Researcher: The target is the endoribonuclease YbeY from Dehalococcoides mccartyi: MILFRHMEINIIVKPPFKKLVSAQFLKKIASETLKAQAADPSSELGIVITGQEEIKELNCKYRQLDEPTDVLSFYMLEENPENLTAPDDFPTPPDEATHLGEVIISYPQAELQAGAAGHSVNHELAFLLIHGVLHLLGYDHHETAAEAVMKSHQDIAMKHIREILE

The starting design is a 72-residue minibinder: MSAAESDRLFEQGREAFEQVRAFKAALPNPSFPSLDDLRLLNRGQSFIKRHRDDLSPERIRELERIFEELAQ

A model of the two together, with the target as the first chain:
């Protein structure tokens, strides 16, 4: 039996946005970002494209911030998971897949920011997705030195995917 | 994979999706987003992708229909 171990990038695009967003595009951006960061090739990542109401409610519930936001990242591995009363019946893969977590993006917010910045919505989605993935990999921007490191990786990733954005 | 193993795998996937449906239906506000829902749906999607060659195309389409219904 020949087995391929590869990244599992799972994408949910909520119905109002399904015709506006390419899942293949998002998968490519996330995959290239993870590869450039030398992430475990068997990593698993969730991506959700949603609206302002849903992301605001998630931001309120899990971050205690009563406002819309453009992107949220939810860690899987380092959090204490008193998290689930939900069923856990999907079989775990035989090899130990690394669950990085989820990146959740507001399409309406990305659209607004793209217009303000003078670039395409796909460009903004890529920017936000890269930002969210870097957070899942442990980068932050709460201190000046950490912010500079994260911005450097962000800029490199954006240059790397420039041809995908054409 | 044996036919018996394939049958068990399909029923495991279908039953897991039905438990997601029951979990969502039991929420106090069904329209309220839950991180648990999103995570379970992502795991369900991984299950379908991982076992695409282990199940008949008809069974894969059935699981995909359930996923699409629940991911709305």
């Amino acid at each position: 039996m020949i087995l391929f171990r590869h990244m599992e990038i799972n994408i949910i695009v909520k119905p109002p946005f399904k015709k506006l967003v390419s899942a293949q595009f998002l998968k490519k951006i996330a995959s290239e970002t993870l590869k450039a960061q030398a992430a475990d090739p068997s990593s698993e990542l969730g991506i959700v494209i949603t609206g302002q109401e849903e992301i605001k409610e998630l931001n309120c519930k899990y971050r205690q911030l009563d406002e819309p936001t453009d992107v949220l990242s939810f860690y899987m591995l380092e959090e204490n998971p008193e998290n689930l009363t939900a069923p856990d019946d999907f079989p775990t893969p035989p090899d130990e897949a690394t669950h990085l977590g989820e990146v959740i993006i507001s399409y309406p917010q990305a659209e607004l920011q793209a217009g303000a910045a003078g670039h395409s919505v796909n460009h903004e989605l890529a920017f936000l997705l890269i930002h969210g993935v870097l957070h899942l990999l442990g980068y932050d921007h709460h201190e000046t030195a950490a912010e500079a490191v994260m911005k450097s990786h962000q800029d490199i990733a954006m240059k790397h995917i420039r041809e995908i954005l054409e | 994979m044996s036919a018996a193993e394939s049958d068990r795998l399909f029923e495991q996937g279908r039953e897991a999706f039905e438990q997601v449906r029951a979990f969502k239906a039991a929420l106090p506000n069904p329209s309220f987003p839950s991180l648990d829902d999103l995570r379970l749906l992502n795991r369900g999607q991984s299950f379908i992708k991982r076992h695409r060659d282990d199940l008949s195309p008809e069974r894969i389409r059935e699981l995909e229909r359930i996923f699409e219904e629940l991911a709305q």

How does it sit?

Modeller: Every structure and binding effect here is a computed prediction, with nothing measured in a laboratory. The binder's second helix lies across the target's strands, near Asn10, Ile12 and Val48. Its first helix meets the target loop from Ala86 to Pro91, and its third reaches target Ile12 and Lys18.

Researcher: With that design as the template, what does D36E+E68D do? Binder Asp36 grazes target Leu84 and Ala86, and Glu68 forms a salt bridge with target Lys18.

Modeller: Affinity is expected to stay about the same. Glu36 hydrogen-bonds to target Tyr62 and Asn80, and Asp68 keeps the bridge. Both swaps preserve charge, which may explain the tolerance. The template stays.

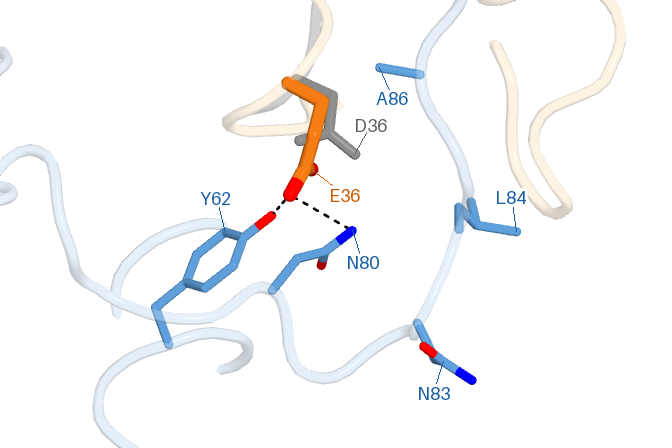
D36E near target Tyr62 and Asn80, with the old side chain gray, the new one orange and target residues blue. Each close-up shows one of several predicted models, with close polar atoms joined by dashes; some don't hold up in repeat predictions, and the text doesn't count them.

Researcher: And N42R+F47R? In the second helix, Asn42 contacts target Asn10, including a backbone hydrogen bond, and Phe47 rests on target Phe90 and Pro91.

Modeller: This candidate is expected to be a weaker binder and is dropped. It has no reliable modelled placement, though losing aromatic packing to a charged side chain is a plausible cost.

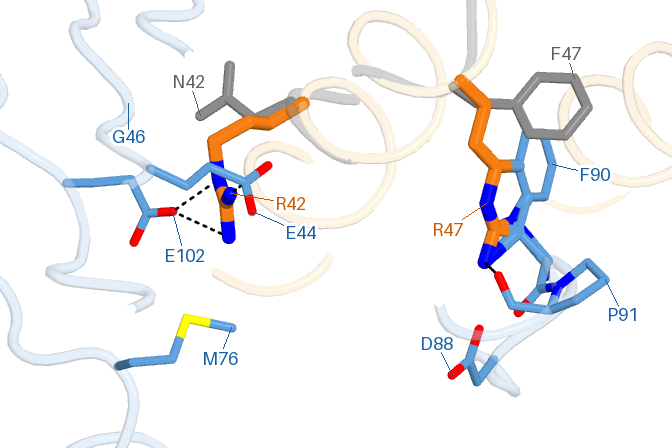
N42R+F47R with target Gly46, Phe90, Pro91 and Glu102.

Researcher: What about R43K+G44W? Binder Arg43 bonds to target Asp88 and the Phe90 backbone, while Gly44 skims Phe90.

Modeller: The pair is predicted to destabilize the complex. Lys43 trades those bonds for contact with target Met76, Pro93 and His99, and Trp44 meets Thr92 and Pro93. Binder Ala16 and Phe17 lose Phe90, so the bulky ring may displace that loop.

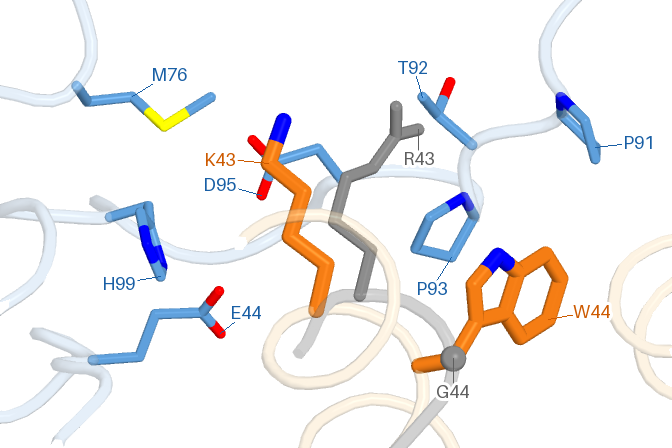
R43K+G44W with target Met76, Thr92, Pro93 and His99.

Researcher: In L38H+L40F, binder Leu38 starts against target Val48, and Leu40 against Ala86 and Pro87.

Modeller: No clear change in affinity is expected, so neither is kept. His38 retains target Val48 and hydrogen-bonds to Glu54, while Phe40 switches to Phe90. Gains and losses may cancel.

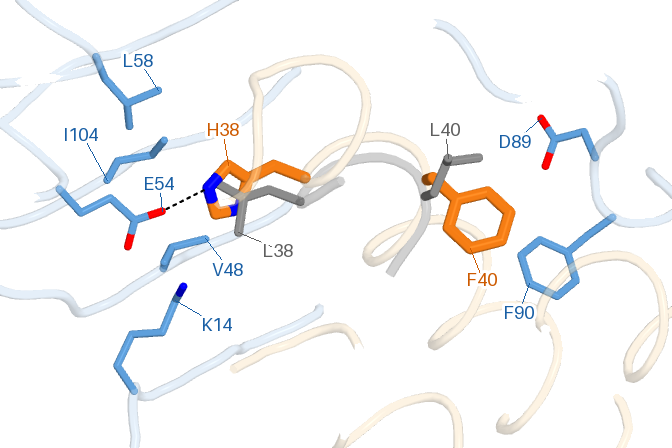
L38H+L40F with target Val48, Glu54 and Phe90.

Researcher: How does F17H+R39K fare? Phe17, in the first helix, touches target Phe90. Binder Arg39 contacts Met76, the Tyr75 backbone and, through a salt bridge, Glu102.

Modeller: It is expected to reduce affinity sharply, and no dependable pose emerges. Histidine is less hydrophobic than phenylalanine, and lysine offers fewer hydrogen bonds than arginine; either could matter.

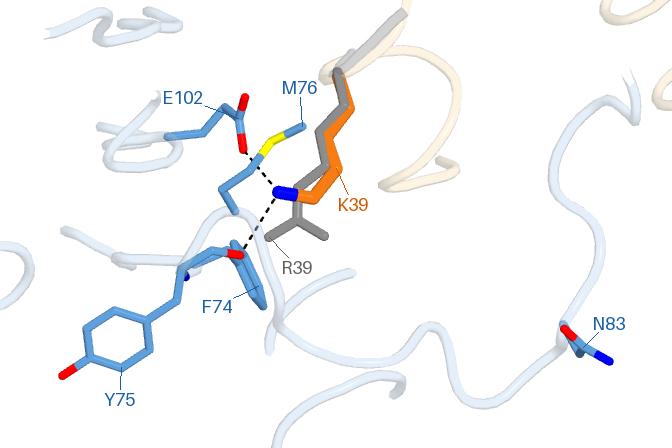
R39K with target Tyr75, Met76 and Glu102.

Researcher: And Q12W+N42S? Binder Gln12 brushes target Pro91, and Asn42 sits on target Asn10.

Modeller: A much weaker binder is expected. Its position is too uncertain to read contacts from. Serine may leave a gap, or tryptophan may crowd the loop.

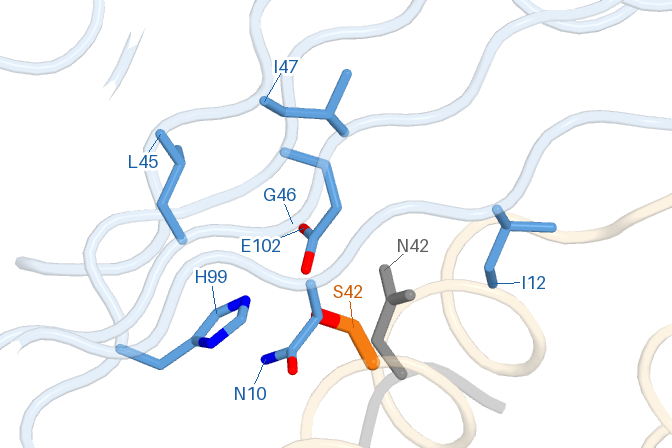
N42S with target Asn10, Ile12 and Gly46.

Researcher: What of S31E+N42L? Ser31, in a binder loop, has no lasting target contact, and Asn42 again starts on Asn10.

Modeller: These mutations are predicted to stabilize the complex, and the candidate becomes the template. Leu42 lies against target Asn10, Ile12 and Gly46, while Glu31 finds no steady partner. Hydrophobic filling of the strand surface is the likely reason, though leucine is not tested alone.

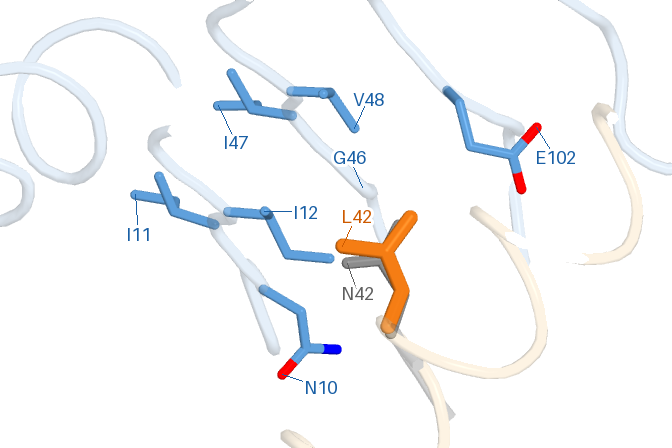
N42L with target Asn10, Ile12, Gly46 and Val48.

Researcher: Consider P33L+L35Y. Binder Pro33 touches target Glu54 and Leu58. Leu35 contacts Tyr62 and Phe74, with a backbone hydrogen bond to Tyr62.

Modeller: Predicted stability is essentially unchanged, as is the template. Tyr35 adds target Leu84 and a hydrogen bond to Glu102, but loses the Tyr62 bond. Leu33 makes a backbone bond to Glu54 and gives up proline's packing, perhaps offsetting any gain.

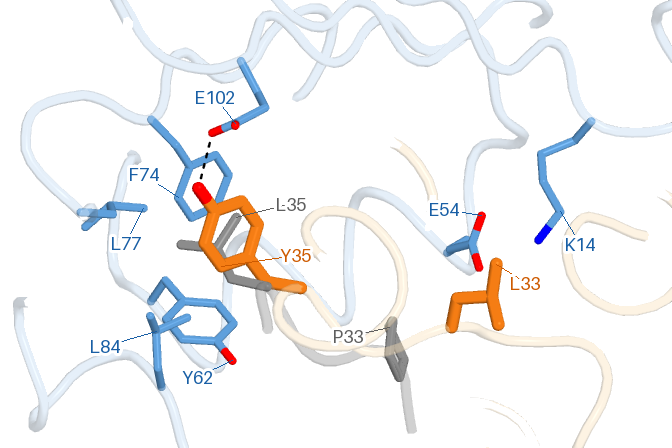
P33L+L35Y with target Glu54, Tyr62, Phe74 and Glu102.

Researcher: And L42E+G44S? Binder Leu42 covers target Asn10, Ile12 and Gly46, and Gly44 lies just by Phe90.

Modeller: This is predicted to destabilize the complex severely. Glu42 loses target Ile12 and approaches Glu102, so repulsion probably replaces hydrophobic packing. Ser44 still only skims Phe90, which binder Phe47 loses.

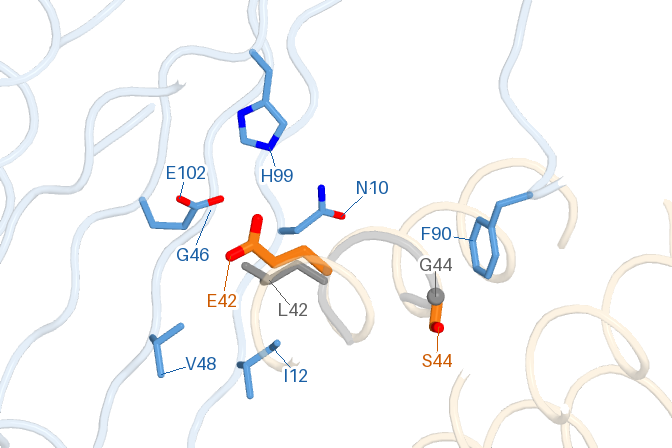
L42E+G44S with target Ile12, Phe90 and Glu102.

Researcher: What happens with D36E+L38W? Binder Asp36 now hydrogen-bonds to target Asn80, and Leu38 loosely borders Val48, Leu58 and Ile104.

Modeller: The pair is expected to reduce affinity. Trp38 presses on those three target residues plus Thr50 and Glu54, yet Glu36 loses the Asn80 bond and binder Leu35 its bond to Tyr62. The large ring may push the helix out of place.

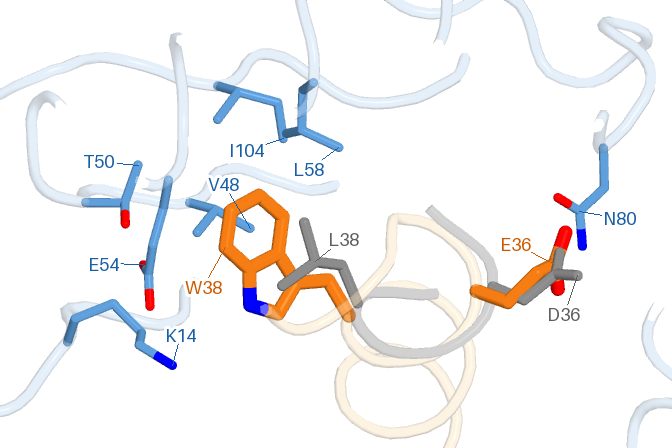
D36E+L38W with target Val48, Leu58, Asn80 and Ile104.

Researcher: And D36E+A71V? Asp36 has that same bond, while Ala71, in the third helix, grazes target Lys14 and Pro15.

Modeller: This one is expected to be a stronger binder and takes over as the template. Val71 nestles against target Ile12 and Lys14, adding a backbone hydrogen bond to Lys14. Glu36 makes only faint contacts, so valine's fit seems the likelier cause.

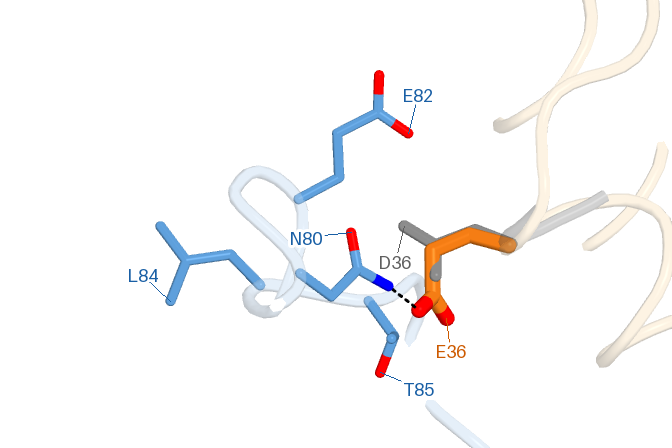
D36E with target Asn80, Leu84 and Thr85.

Researcher: How about Q45T+F47M? Binder Gln45 hydrogen-bonds to the backbone of target Ile11, and Phe47 sits on Phe90 and Pro91.

Modeller: Affinity is expected to fall. Met47 keeps both partners, but Thr45 loses the bond, probably because it is too short to reach the strand.

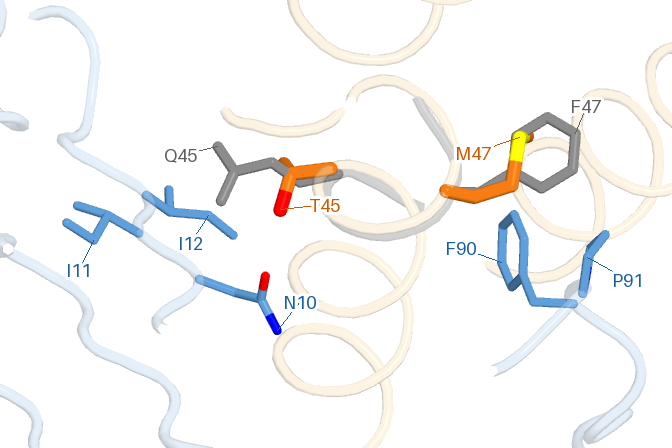
Q45T+F47M with target Ile11, Phe90 and Pro91.

Researcher: Take G44N+V71I. Binder Gly44 skims target Phe90, and Val71 holds Ile12 and Lys14.

Modeller: A large destabilization of the complex is predicted. Ile71 loses the snug packing and backbone bond. Asn44 meets target Phe90, but binder Phe17 and Val20 lose it. Both sites may have little room to spare.

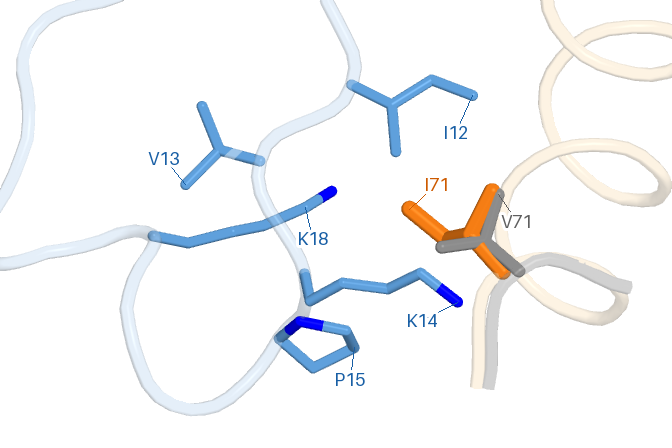
V71I with target Ile12, Lys14 and Pro15.

Researcher: And Q19M+L41Y? Binder Gln19 lightly touches target Pro87 and Asp89, and Leu41 brushes Ile12.

Modeller: It is expected to be a far weaker binder, with no trustworthy pose. Such slight starting contacts don't explain the loss.

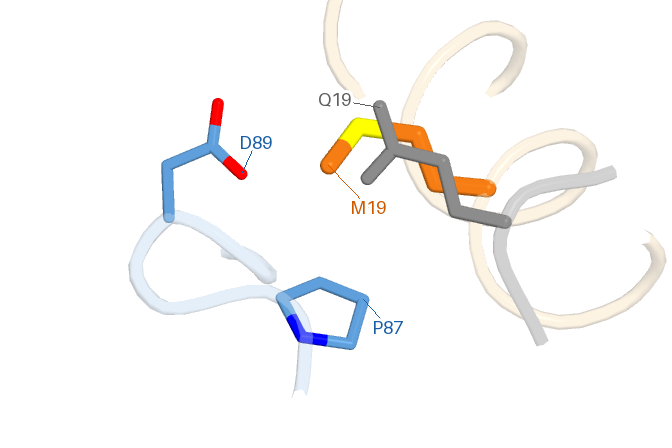
Q19M with target Pro87 and Asp89.

Researcher: What about G13M+F32L? Gly13, in the first helix, grazes target Phe90, and the binder's loop residue Phe32 lies on Glu57.

Modeller: Together they are predicted to destabilize the complex. Met13 reaches target Phe90 and Pro91, but binder Phe17 loses Phe90, and Leu32 scarcely reaches Glu57. The new packing may just displace the old.

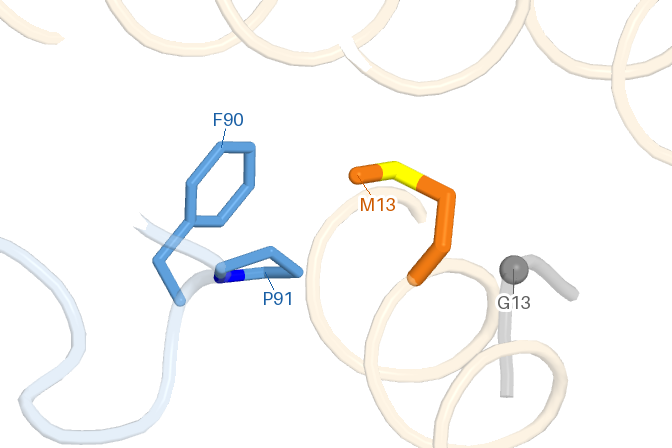
G13M with target Phe90 and Pro91.

Researcher: And V20S+Q45Y? Binder Val20 contacts target Phe90, and Gln45 bonds to the Ile11 backbone.

Modeller: Expect a steep drop in predicted affinity. Ser20 hardly meets target Phe90, and Tyr45 leans on Asn10 without the Ile11 bond. Either the lost hydrophobic contact or the lost bond could be responsible.

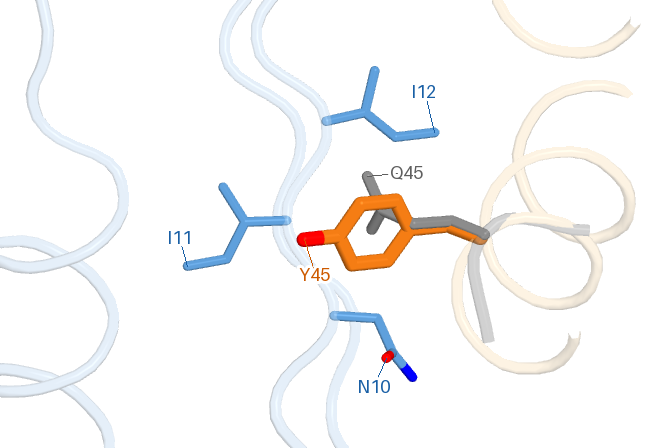
Q45Y with target Asn10, Ile11 and Ile12.

Researcher: What does F23Y+L35Y do? Binder Phe23 touches target Ala86, while Leu35 contacts Phe74 and Tyr62, bonding to the latter through its backbone.

Modeller: It is expected to enhance affinity, making this the new template. Tyr23 hydrogen-bonds to target Asn80 and rests on Leu84, Ala86 and Pro87. Tyr35 keeps leucine's contacts, reaches Glu78 and hydrogen-bonds to Glu102. Tyrosine seems to suit these mixed polar and hydrophobic sites, although L35Y brings no net gain alongside P33L.

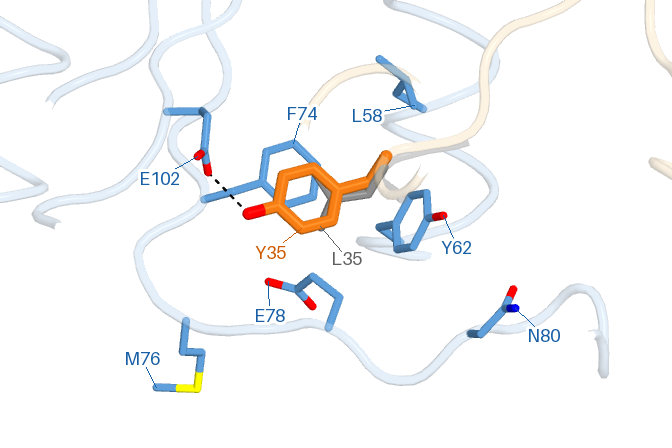
L35Y with target Tyr62, Phe74, Glu78 and Glu102.

Researcher: And E31F+F67H? Binder Glu31 grazes target Glu54, and Phe67, in the third helix, covers Ile12.

Modeller: The candidate is expected to be a much weaker binder. Phe31 finds no regular partner, and neighbouring Phe32 loses target Glu54. His67 still meets Ile12, but its more polar ring probably suits that hydrophobic side chain less well.

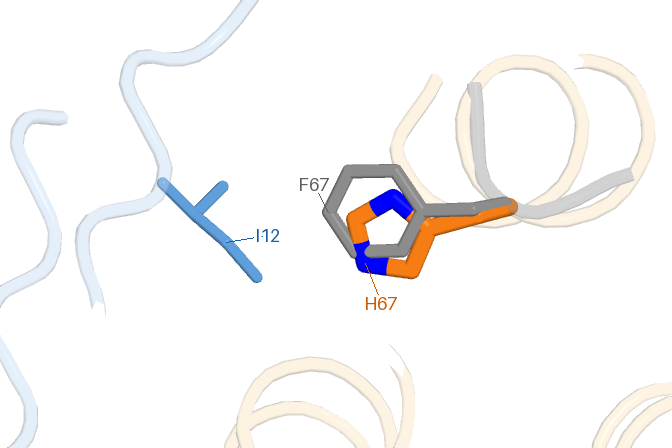
F67H with target Ile12.

Researcher: How does A16L+Q72L turn out? Binder Ala16 sits against target Phe90, and the terminal Gln72 brushes Pro15.

Modeller: It is predicted to destabilize the complex greatly. Leu72 gains packing on target Pro15, but Leu16 has no lasting contact, and binder Gln12, Phe17 and Gln19 lose theirs with the target loop. Leucine may be too large for position 16.

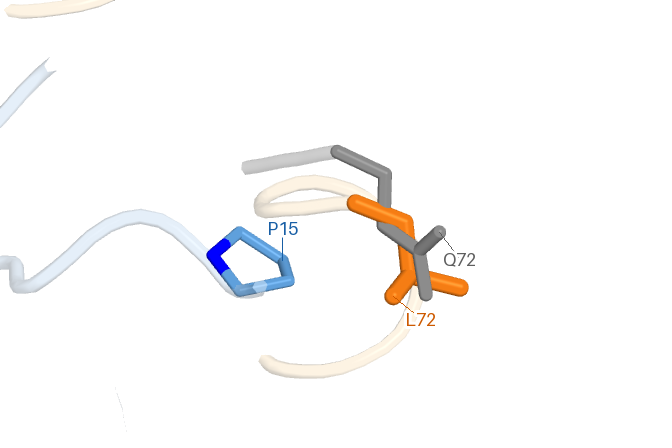
Q72L with target Pro15.

Researcher: Which design is best overall?

Modeller: The template carrying F23Y+S31E+L35Y+D36E+N42L+A71V. It is expected to be a far stronger binder than the start, and its interface is modelled with confidence.

Its sequence is: MSAAESDRLFEQGREAFEQVRAYKAALPNPEFPSYEDLRLLLRGQSFIKRHRDDLSPERIRELERIFEELVQ

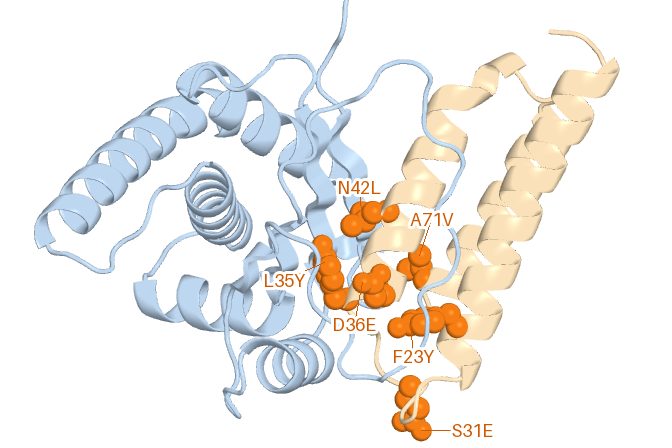
The final complex, with the target pale blue, the binder pale orange and the side chains that differ from the start as orange spheres.

Researcher: So what does this target want from a binder?

Modeller: The predictions favor hydrophobic cover for target Ile12 and its surroundings, from binder Leu42, Phe67 and Val71. Beside these, Gln45 and Lys49 hydrogen-bond to the target's strand backbone. Tyrosines at binder positions 23 and 35 combine packing with bonds to target Asn80 and Glu102. Target Phe90 is held by the binder's small Ala16 and aromatic Phe17 and Phe47, while binder Arg39 and Arg43 end up paired with target Asp89.

The predictions disfavor charged or small polar residues at binder position 42, replacing Gln45, and removing the aromatic rings at 17, 32, 47 and 67. They also discourage enlarging Gly13, Ala16, Gly44 or Val71, or putting tryptophan at 38. Because the mutations come in pairs, each of these preferences is an inference.